Researcher: The target is a bacterial DUF2188 domain-containing protein: MSLDKYHLSKKGENWQLKKEGNQRATETFEGTKSDAIKESSAHLKKGEGASLRIHKTDGKIQEERTYPRSKDPKSSKG

The starting design is an antibody Fv: VH: EVQLQQSGAELVRPGALVKLSCKASGFTSTSYSLHWVKQRPEQGLELIGWIRSSDGKTIYDPKFQDKASITADTSSNTAYLQLSSLTSEDTAVYYCARKRRGSLGYWGQGTTLTVSS VL: DIKMTQSPSSMSASLGESVTITCKASRDVYDLLSWYQQKPWKSPKTLIYYADKLDDGVPSRFSGSGSGQDYSLTISSLESDDTATYYCLQGYDSPWTFGSGTKLELK

Backbone model:
Amino acid sequence: MSLDKYHLSKKGENWQLKKEGNQRATETFEGTKSDAIKESSAHLKKGEGASLRIHKTDGKIQEERTYPRSKDPKSSKG
Amino acid sequence: EVQLQQSGAELVRPGALVKLSCKASGFTSTSYSLHWVKQRPEQGLELIGWIRSSDGKTIYDPKFQDKASITADTSSNTAYLQLSSLTSEDTAVYYCARKRRGSLGYWGQGTTLTVSS
Amino acid sequence: DIKMTQSPSSMSASLGESVTITCKASRDVYDLLSWYQQKPWKSPKTLIYYADKLDDGVPSRFSGSGSGQDYSLTISSLESDDTATYYCLQGYDSPWTFGSGTKLELK
């Protein structure tokens, strides 16, 4: 079962979180790359499981993180 | 030096409309999220709403949905808060604040609005 | 909207003491929690961002802690200049929401 795939990349002066295959960004972040990573991680930790590919400013992938679906009894009751 | 400079104090009558401004200077980025915050005399801080400059998206706290209109002019680095149908409950200091590090990291000096008959 | 329950609403303390102010969110805010100091007639000033990171120029006697729904601001070695009102703000879900504030006075 594949995780939803997201990319965090620089667009103009901002960082953009975009689900792979979507035309529109899920979220846009002003500020530094570090800020965008922190805030993207917070949103993706909540969800149904995701992978995040973090790009360098030149477009190359720098890092990948995986946020598996939580096994927390409260969040996994479904 | 980064700065958010707000417009001067306003004294207006009930039922009027007012437009407050917040001009940014010294920032290297023209892409930002700008928030408006209300504080009534001796009361806490209330977020009114915010605008994202890159696409003009706005979000409002539901209690201000029909009171406030937030706009931005990117060519002048200025955001605006328009308040309509003013009442004594609108008497407050209004702050603009710019997002940084997931917080409201840059603040204007505040604009005092007094609604008096 | 995420409700922020901040306590206490006011407190008095002596120079040199430590105090702790708390905020409880109605839902997880994933460390996207910030703390502000506001002195009379002044704009708020950021103290803490991302739950536990000191903003630039803030003395290390201010510290933030917590996770999930429960967050705290601790001010150690209180100075007279710390007389102010303190607010938390969740920055996770729009619209962002403040706690009701804690007024701190030095005896």

With residues numbered sequentially along each chain, how does it sit?

Modeller: All structures and outcomes here are computed predictions, not laboratory measurements. The heavy-chain loops reach an acidic stretch of the target, including E13, E27, E30 and E39. The light-chain loops lie along the target helix bearing D35, K38, E39, A42, K45 and K46.

Researcher: The first trial is heavy-chain S31Y/K99R. S31 hydrogen-bonds to target E13 and N14, and K99 forms a salt bridge with E39. How does the variant fare against the starting design?

Modeller: It is predicted to fare far worse, with no reliable pose. Arginine keeps the charge, so bulk at either site may be the trouble.

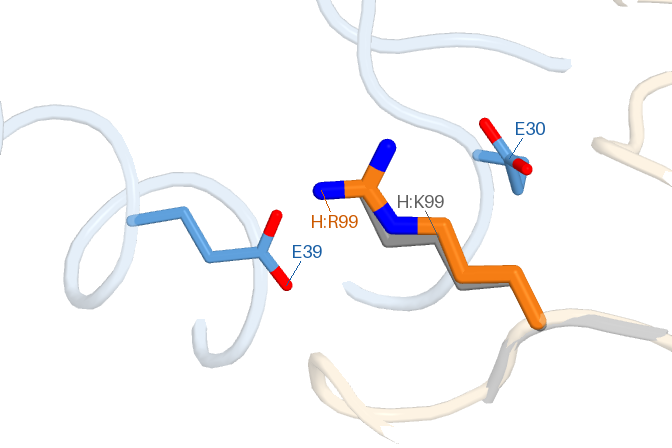
Heavy-chain K99R overlaid near target E30 and E39, with the old side chain gray, the new one orange and target residues blue. In every panel, a dashed line is a polar contact in that particular model; a bond that most other predictions lack is treated as absent in the text.

Researcher: In light-chain Y50E/Y92F, Y50 lies against target K38 and E39 and hydrogen-bonds to D35 and E39, while Y92 rests on A42, H43 and K46. Should I prioritize it?

Modeller: No, predicted binding falls sharply, and the placement is uncertain. Glutamate probably suits those acidic neighbors poorly, though the two mutations can't be separated.

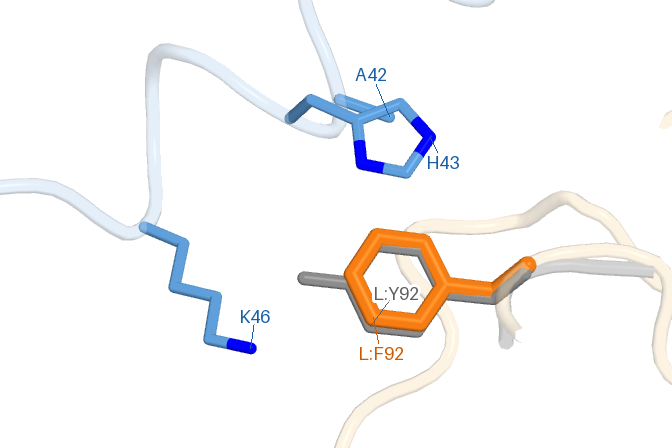
Light-chain Y92F overlaid near target A42, H43 and K46.

Researcher: Heavy-chain S33N/K99Y changes a serine hydrogen-bonded to target E30 and the lysine paired with E39. Is binding better or worse?

Modeller: Far worse, by prediction, with no dependable pose. Tyrosine cannot form the salt bridge, which may contribute.

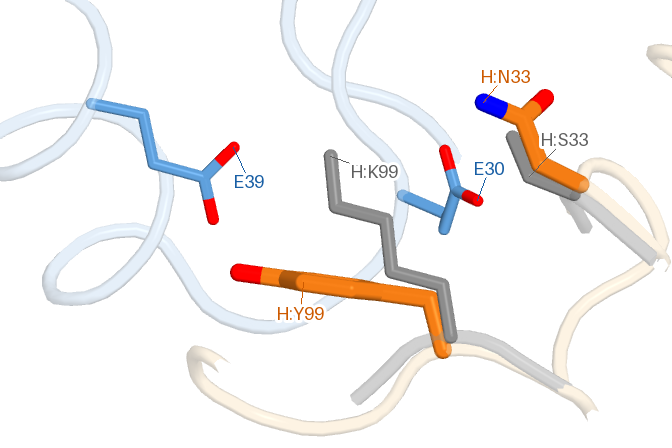
Heavy-chain K99Y and S33N overlaid near target E30 and E39.

Researcher: Heavy-chain S31R/light-chain Y50E alters the contacts with target E13 and N14 and with the helix. Would it compromise the hold?

Modeller: Yes, the modelled hold weakens, and the pose is unresolved. Arginine might complement target E13, but any benefit fails to offset the pair's cost.

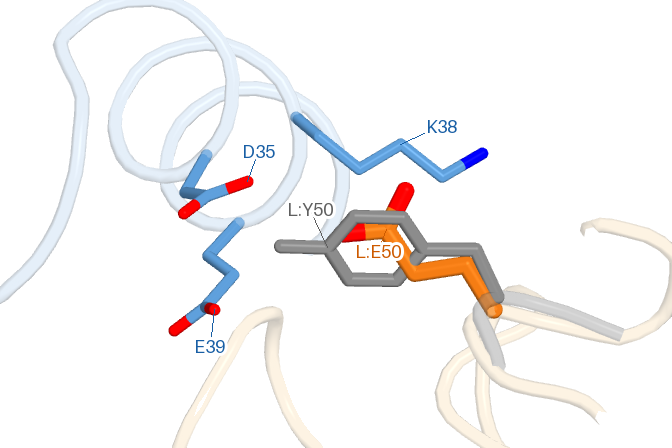
Light-chain Y50E overlaid near target D35, K38 and E39.

Researcher: Heavy-chain Y32L/light-chain Y50S replaces one tyrosine grazing target E30 and another lying on the helix. Is that neutral?

Modeller: No, it is predicted to be very detrimental, with no clear placement. Serine keeps a hydroxyl but probably lacks the reach and packing surface of light-chain Y50.

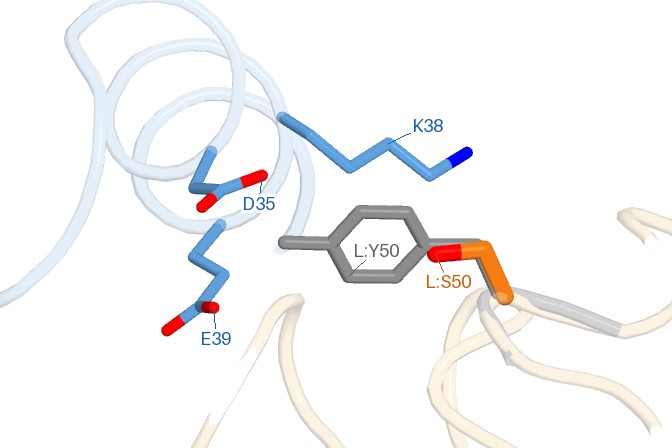
Light-chain Y50S overlaid near target D35, K38 and E39.

Researcher: Next is heavy-chain G102P/light-chain L32F. The glycine's backbone hydrogen-bonds to target E39, and the leucine touches K38 and A42. How does it compare?

Modeller: It fares worse in the prediction, without a trustworthy pose. Proline has no backbone NH to donate, and phenylalanine may crowd the helix.

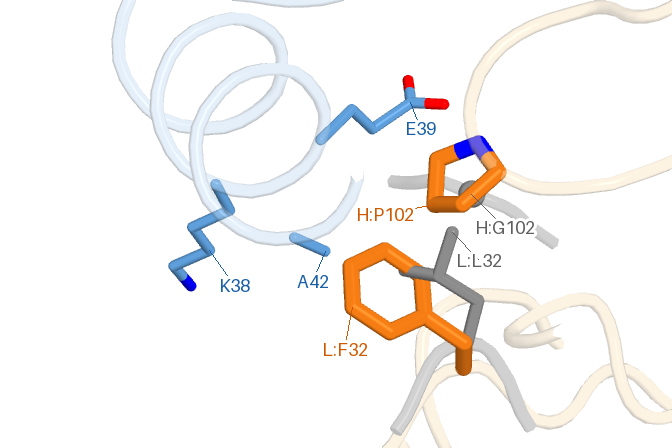
Light-chain L32F and heavy-chain G102P near target K38, E39 and A42.

Researcher: Heavy-chain R52Q/light-chain Y50N changes an arginine paired with target E27, plus the tyrosine on the helix. Is it worth prioritizing?

Modeller: No, expected binding drops steeply, and no pose is convincing. Both amides can hydrogen-bond, but the lost charge and ring could each matter.

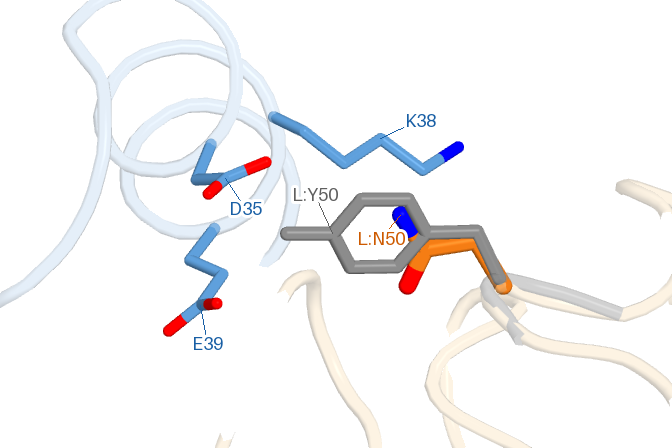
Light-chain Y50N overlaid near target D35, K38 and E39.

Researcher: In heavy-chain R101E/light-chain D31Y, the arginine only brushes target D35 and E39, and the aspartate pairs with K38. Better or worse?

Modeller: Predicted binding is much worse, and the pose is unsettled. The variant likely brings a negative charge near acids while giving up a salt bridge.

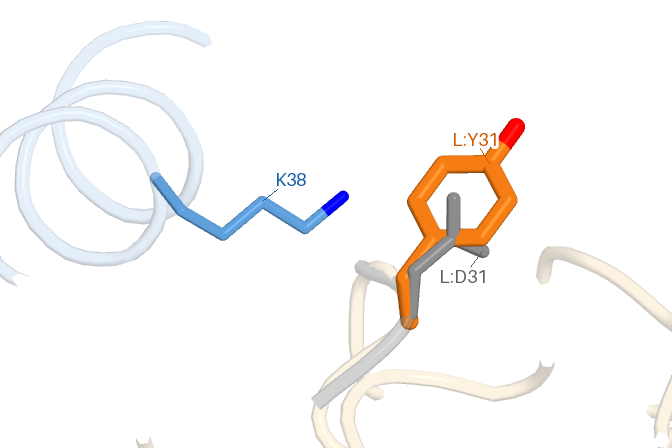
Light-chain D31Y overlaid near target K38.

Researcher: Heavy-chain S29N/light-chain Y50R changes a serine hydrogen-bonded to target E13 and the tyrosine by D35 and E39. Would the hold suffer?

Modeller: Yes, severely in the prediction, with no firm placement. Positive charge may be no substitute for the ring, especially beside target K38. The starting design remains the current lead.

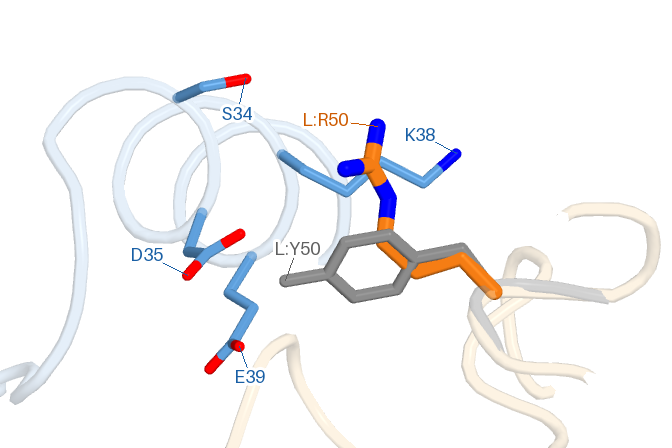
Light-chain Y50R overlaid near target S34, D35, K38 and E39.

Researcher: In heavy-chain R100Y/light-chain Y92A, the arginine has no stable contact, and the tyrosine rests on target A42, H43 and K46. Is the change neutral?

Modeller: No, it is predicted to be beneficial, and it becomes the current lead. Heavy-chain Y100 lies against target E30, and the light-chain A92 backbone hydrogen-bonds to K46. Salt bridges appear from light-chain D93 to target K46 and from heavy-chain R101 to D35. Heavy-chain R52 gains a hydrogen bond to the target's T26 backbone, while heavy-chain S31 loses its bond to N14. The smaller alanine may let its loop settle closer, though neither mutation is isolated.

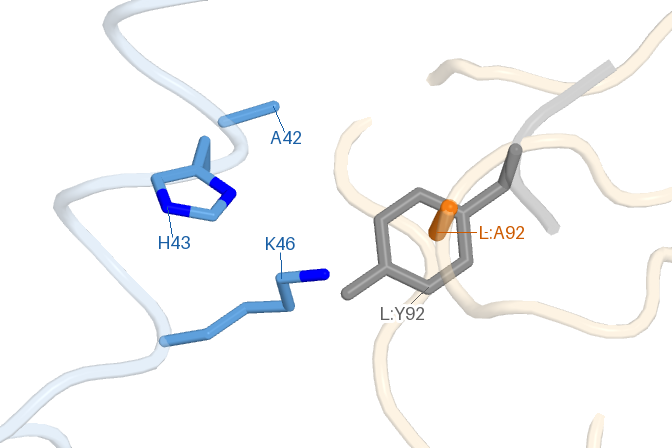
Light-chain Y92A near target A42, H43 and K46.

Researcher: On that lead, heavy-chain K99G/light-chain Y50F removes the lysine paired with target E39 and the hydroxyl of the tyrosine bonded to D35 and E39. How does it fare?

Modeller: Worse, as modelled. The pose changes: heavy-chain G99 has no lasting contact, and light-chain F50 sits on target A25. Losing both links to E39 plausibly frees the antibody from the helix.

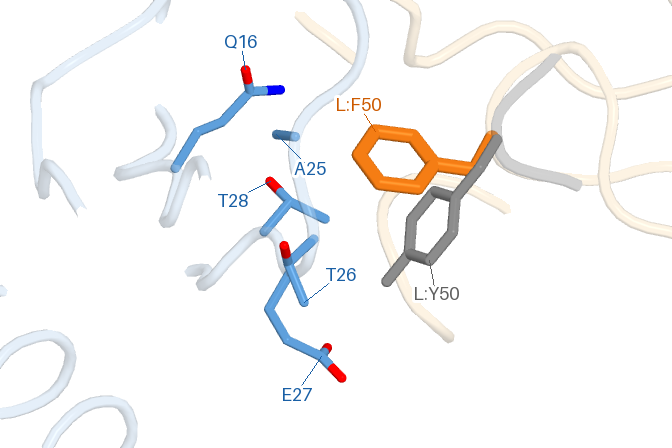
Light-chain Y50F near target Q16, A25, T26, E27 and T28, with the lead overlaid on the variant's pose.

Researcher: Heavy-chain R101S/light-chain Y50W changes the arginine paired with target D35 and that same tyrosine. Should I prioritize it?

Modeller: No, predicted binding falls a long way. Heavy-chain S101 touches and hydrogen-bonds to target D35 and bonds backbone to backbone with E30, while heavy-chain Y100 gains contact with G31. Light-chain W50 rests on target D35 and K38 but misses E39. These contacts apparently cannot replace the salt bridge and the tyrosine's hydrogen bonds.

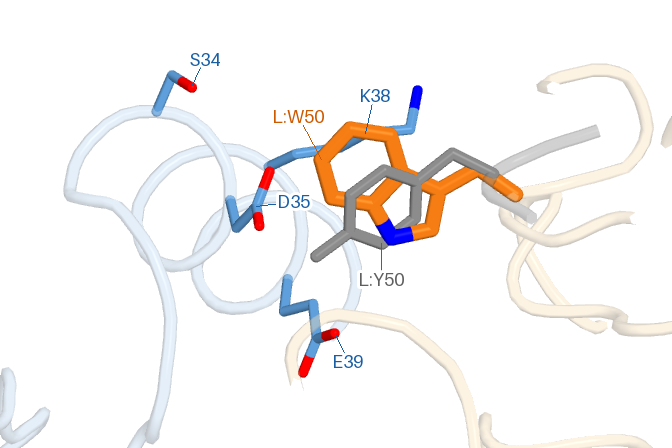
Light-chain Y50W near target S34, D35, K38 and E39.

Researcher: Heavy-chain S53T/Y100R changes a serine without a regular partner and reverts the tyrosine lying on target E30. Better or worse than the current lead?

Modeller: Neither; predicted binding is about equal, so the lead stays. Neither new residue keeps a steady contact. That suggests light-chain Y92A supplies most of the earlier gain, assuming S53T has little effect.

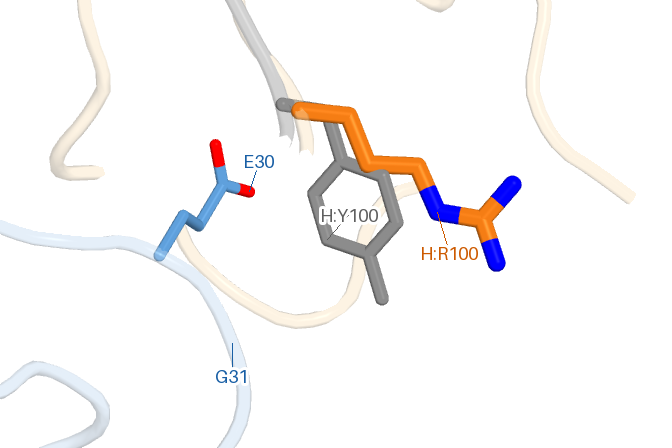
Heavy-chain Y100R near target E30 and G31.

Researcher: In heavy-chain D55F/R98Y, the aspartate skims target R24, and the arginine forms a salt bridge with E30. Would this compromise the hold?

Modeller: Yes, the computed hold is far weaker. Heavy-chain F55 finds no stable partner and Y98 hardly reaches target E30, although heavy-chain R52 gains a salt bridge with E27. Losing charges that complement the target is the likely cost.

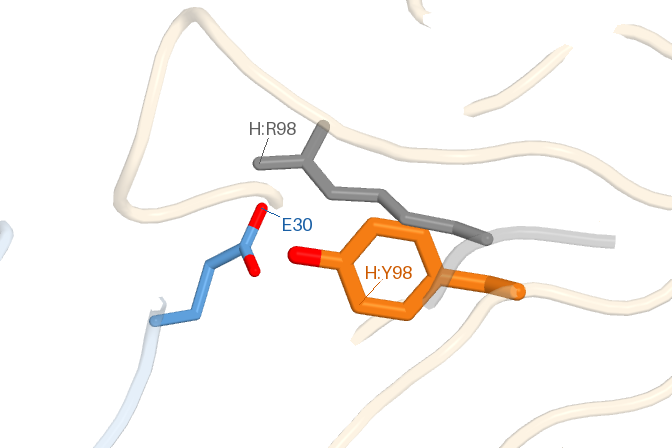
Heavy-chain R98Y near target E30.

Researcher: Heavy-chain S33D/light-chain W96F changes two residues with no consistent target contact in the current lead. Is it neutral?

Modeller: No, it is predicted to be beneficial, and both mutations carry forward. Heavy-chain D33 just grazes target T28, and light-chain F96 still has no steady contact. Heavy-chain R52 trades its bond to the target's T26 backbone for packing on A25 and T28, and heavy-chain D55 gains a backbone hydrogen bond to R24. The mutated residues' own contacts don't explain the gain, so it may be indirect.

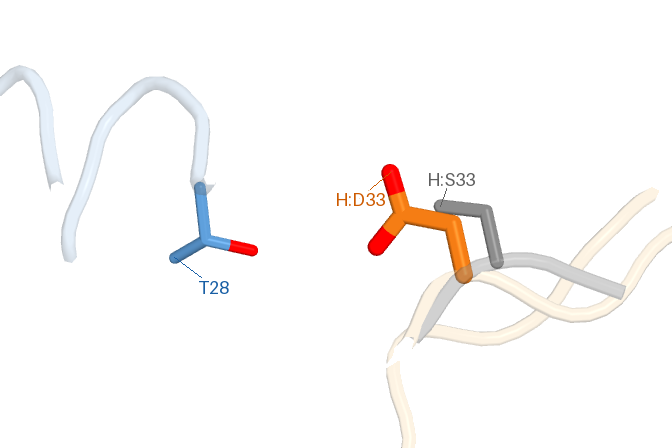
Heavy-chain S33D near target T28.

Researcher: Which design is best overall?

Modeller: That one, carrying heavy-chain S33D/R100Y and light-chain Y92A/W96F. It has a confidently modelled interface and is predicted to bind far better than the start.

Its sequence is: VH: EVQLQQSGAELVRPGALVKLSCKASGFTSTSYDLHWVKQRPEQGLELIGWIRSSDGKTIYDPKFQDKASITADTSSNTAYLQLSSLTSEDTAVYYCARKYRGSLGYWGQGTTLTVSS VL: DIKMTQSPSSMSASLGESVTITCKASRDVYDLLSWYQQKPWKSPKTLIYYADKLDDGVPSRFSGSGSGQDYSLTISSLESDDTATYYCLQGADSPFTFGSGTKLELK

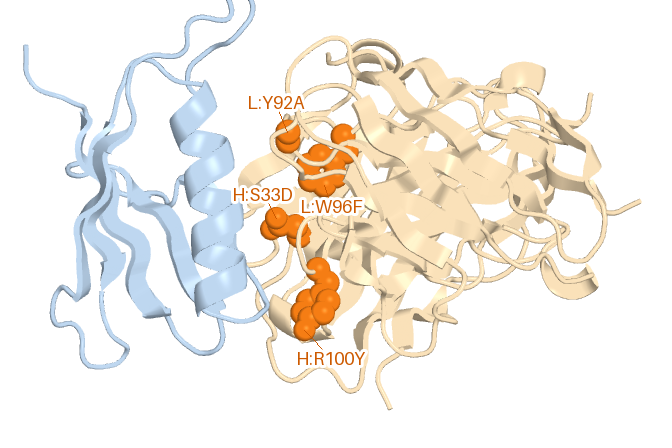
The whole final complex, with the target pale blue, the binder pale orange and side chains that differ from the start as orange spheres.

Researcher: What does this target want from a binder?

Modeller: The predictions favor complementary charges. Heavy-chain R98, K99 and R101 meet target E30, E39 and D35, while heavy-chain D55 and light-chain D93 meet R24 and K46.

Along the target helix, they favor light-chain Y50, whose ring packs and whose hydroxyl bonds to E39, with light-chain Y30 and L32 covering A42. A small residue seems to suit light-chain 92, and heavy-chain G102 offers its backbone to target E39. Elsewhere, heavy-chain S29 and S31 hydrogen-bond to target N14, and heavy-chain R52 lies on A25 and T28. Heavy-chain 100 appears to accept tyrosine or arginine.

They argue against replacing light-chain Y50 or heavy-chain K99, removing paired charges, or putting proline at heavy-chain 102. Because every trial pairs two mutations, each single-position preference remains an inference.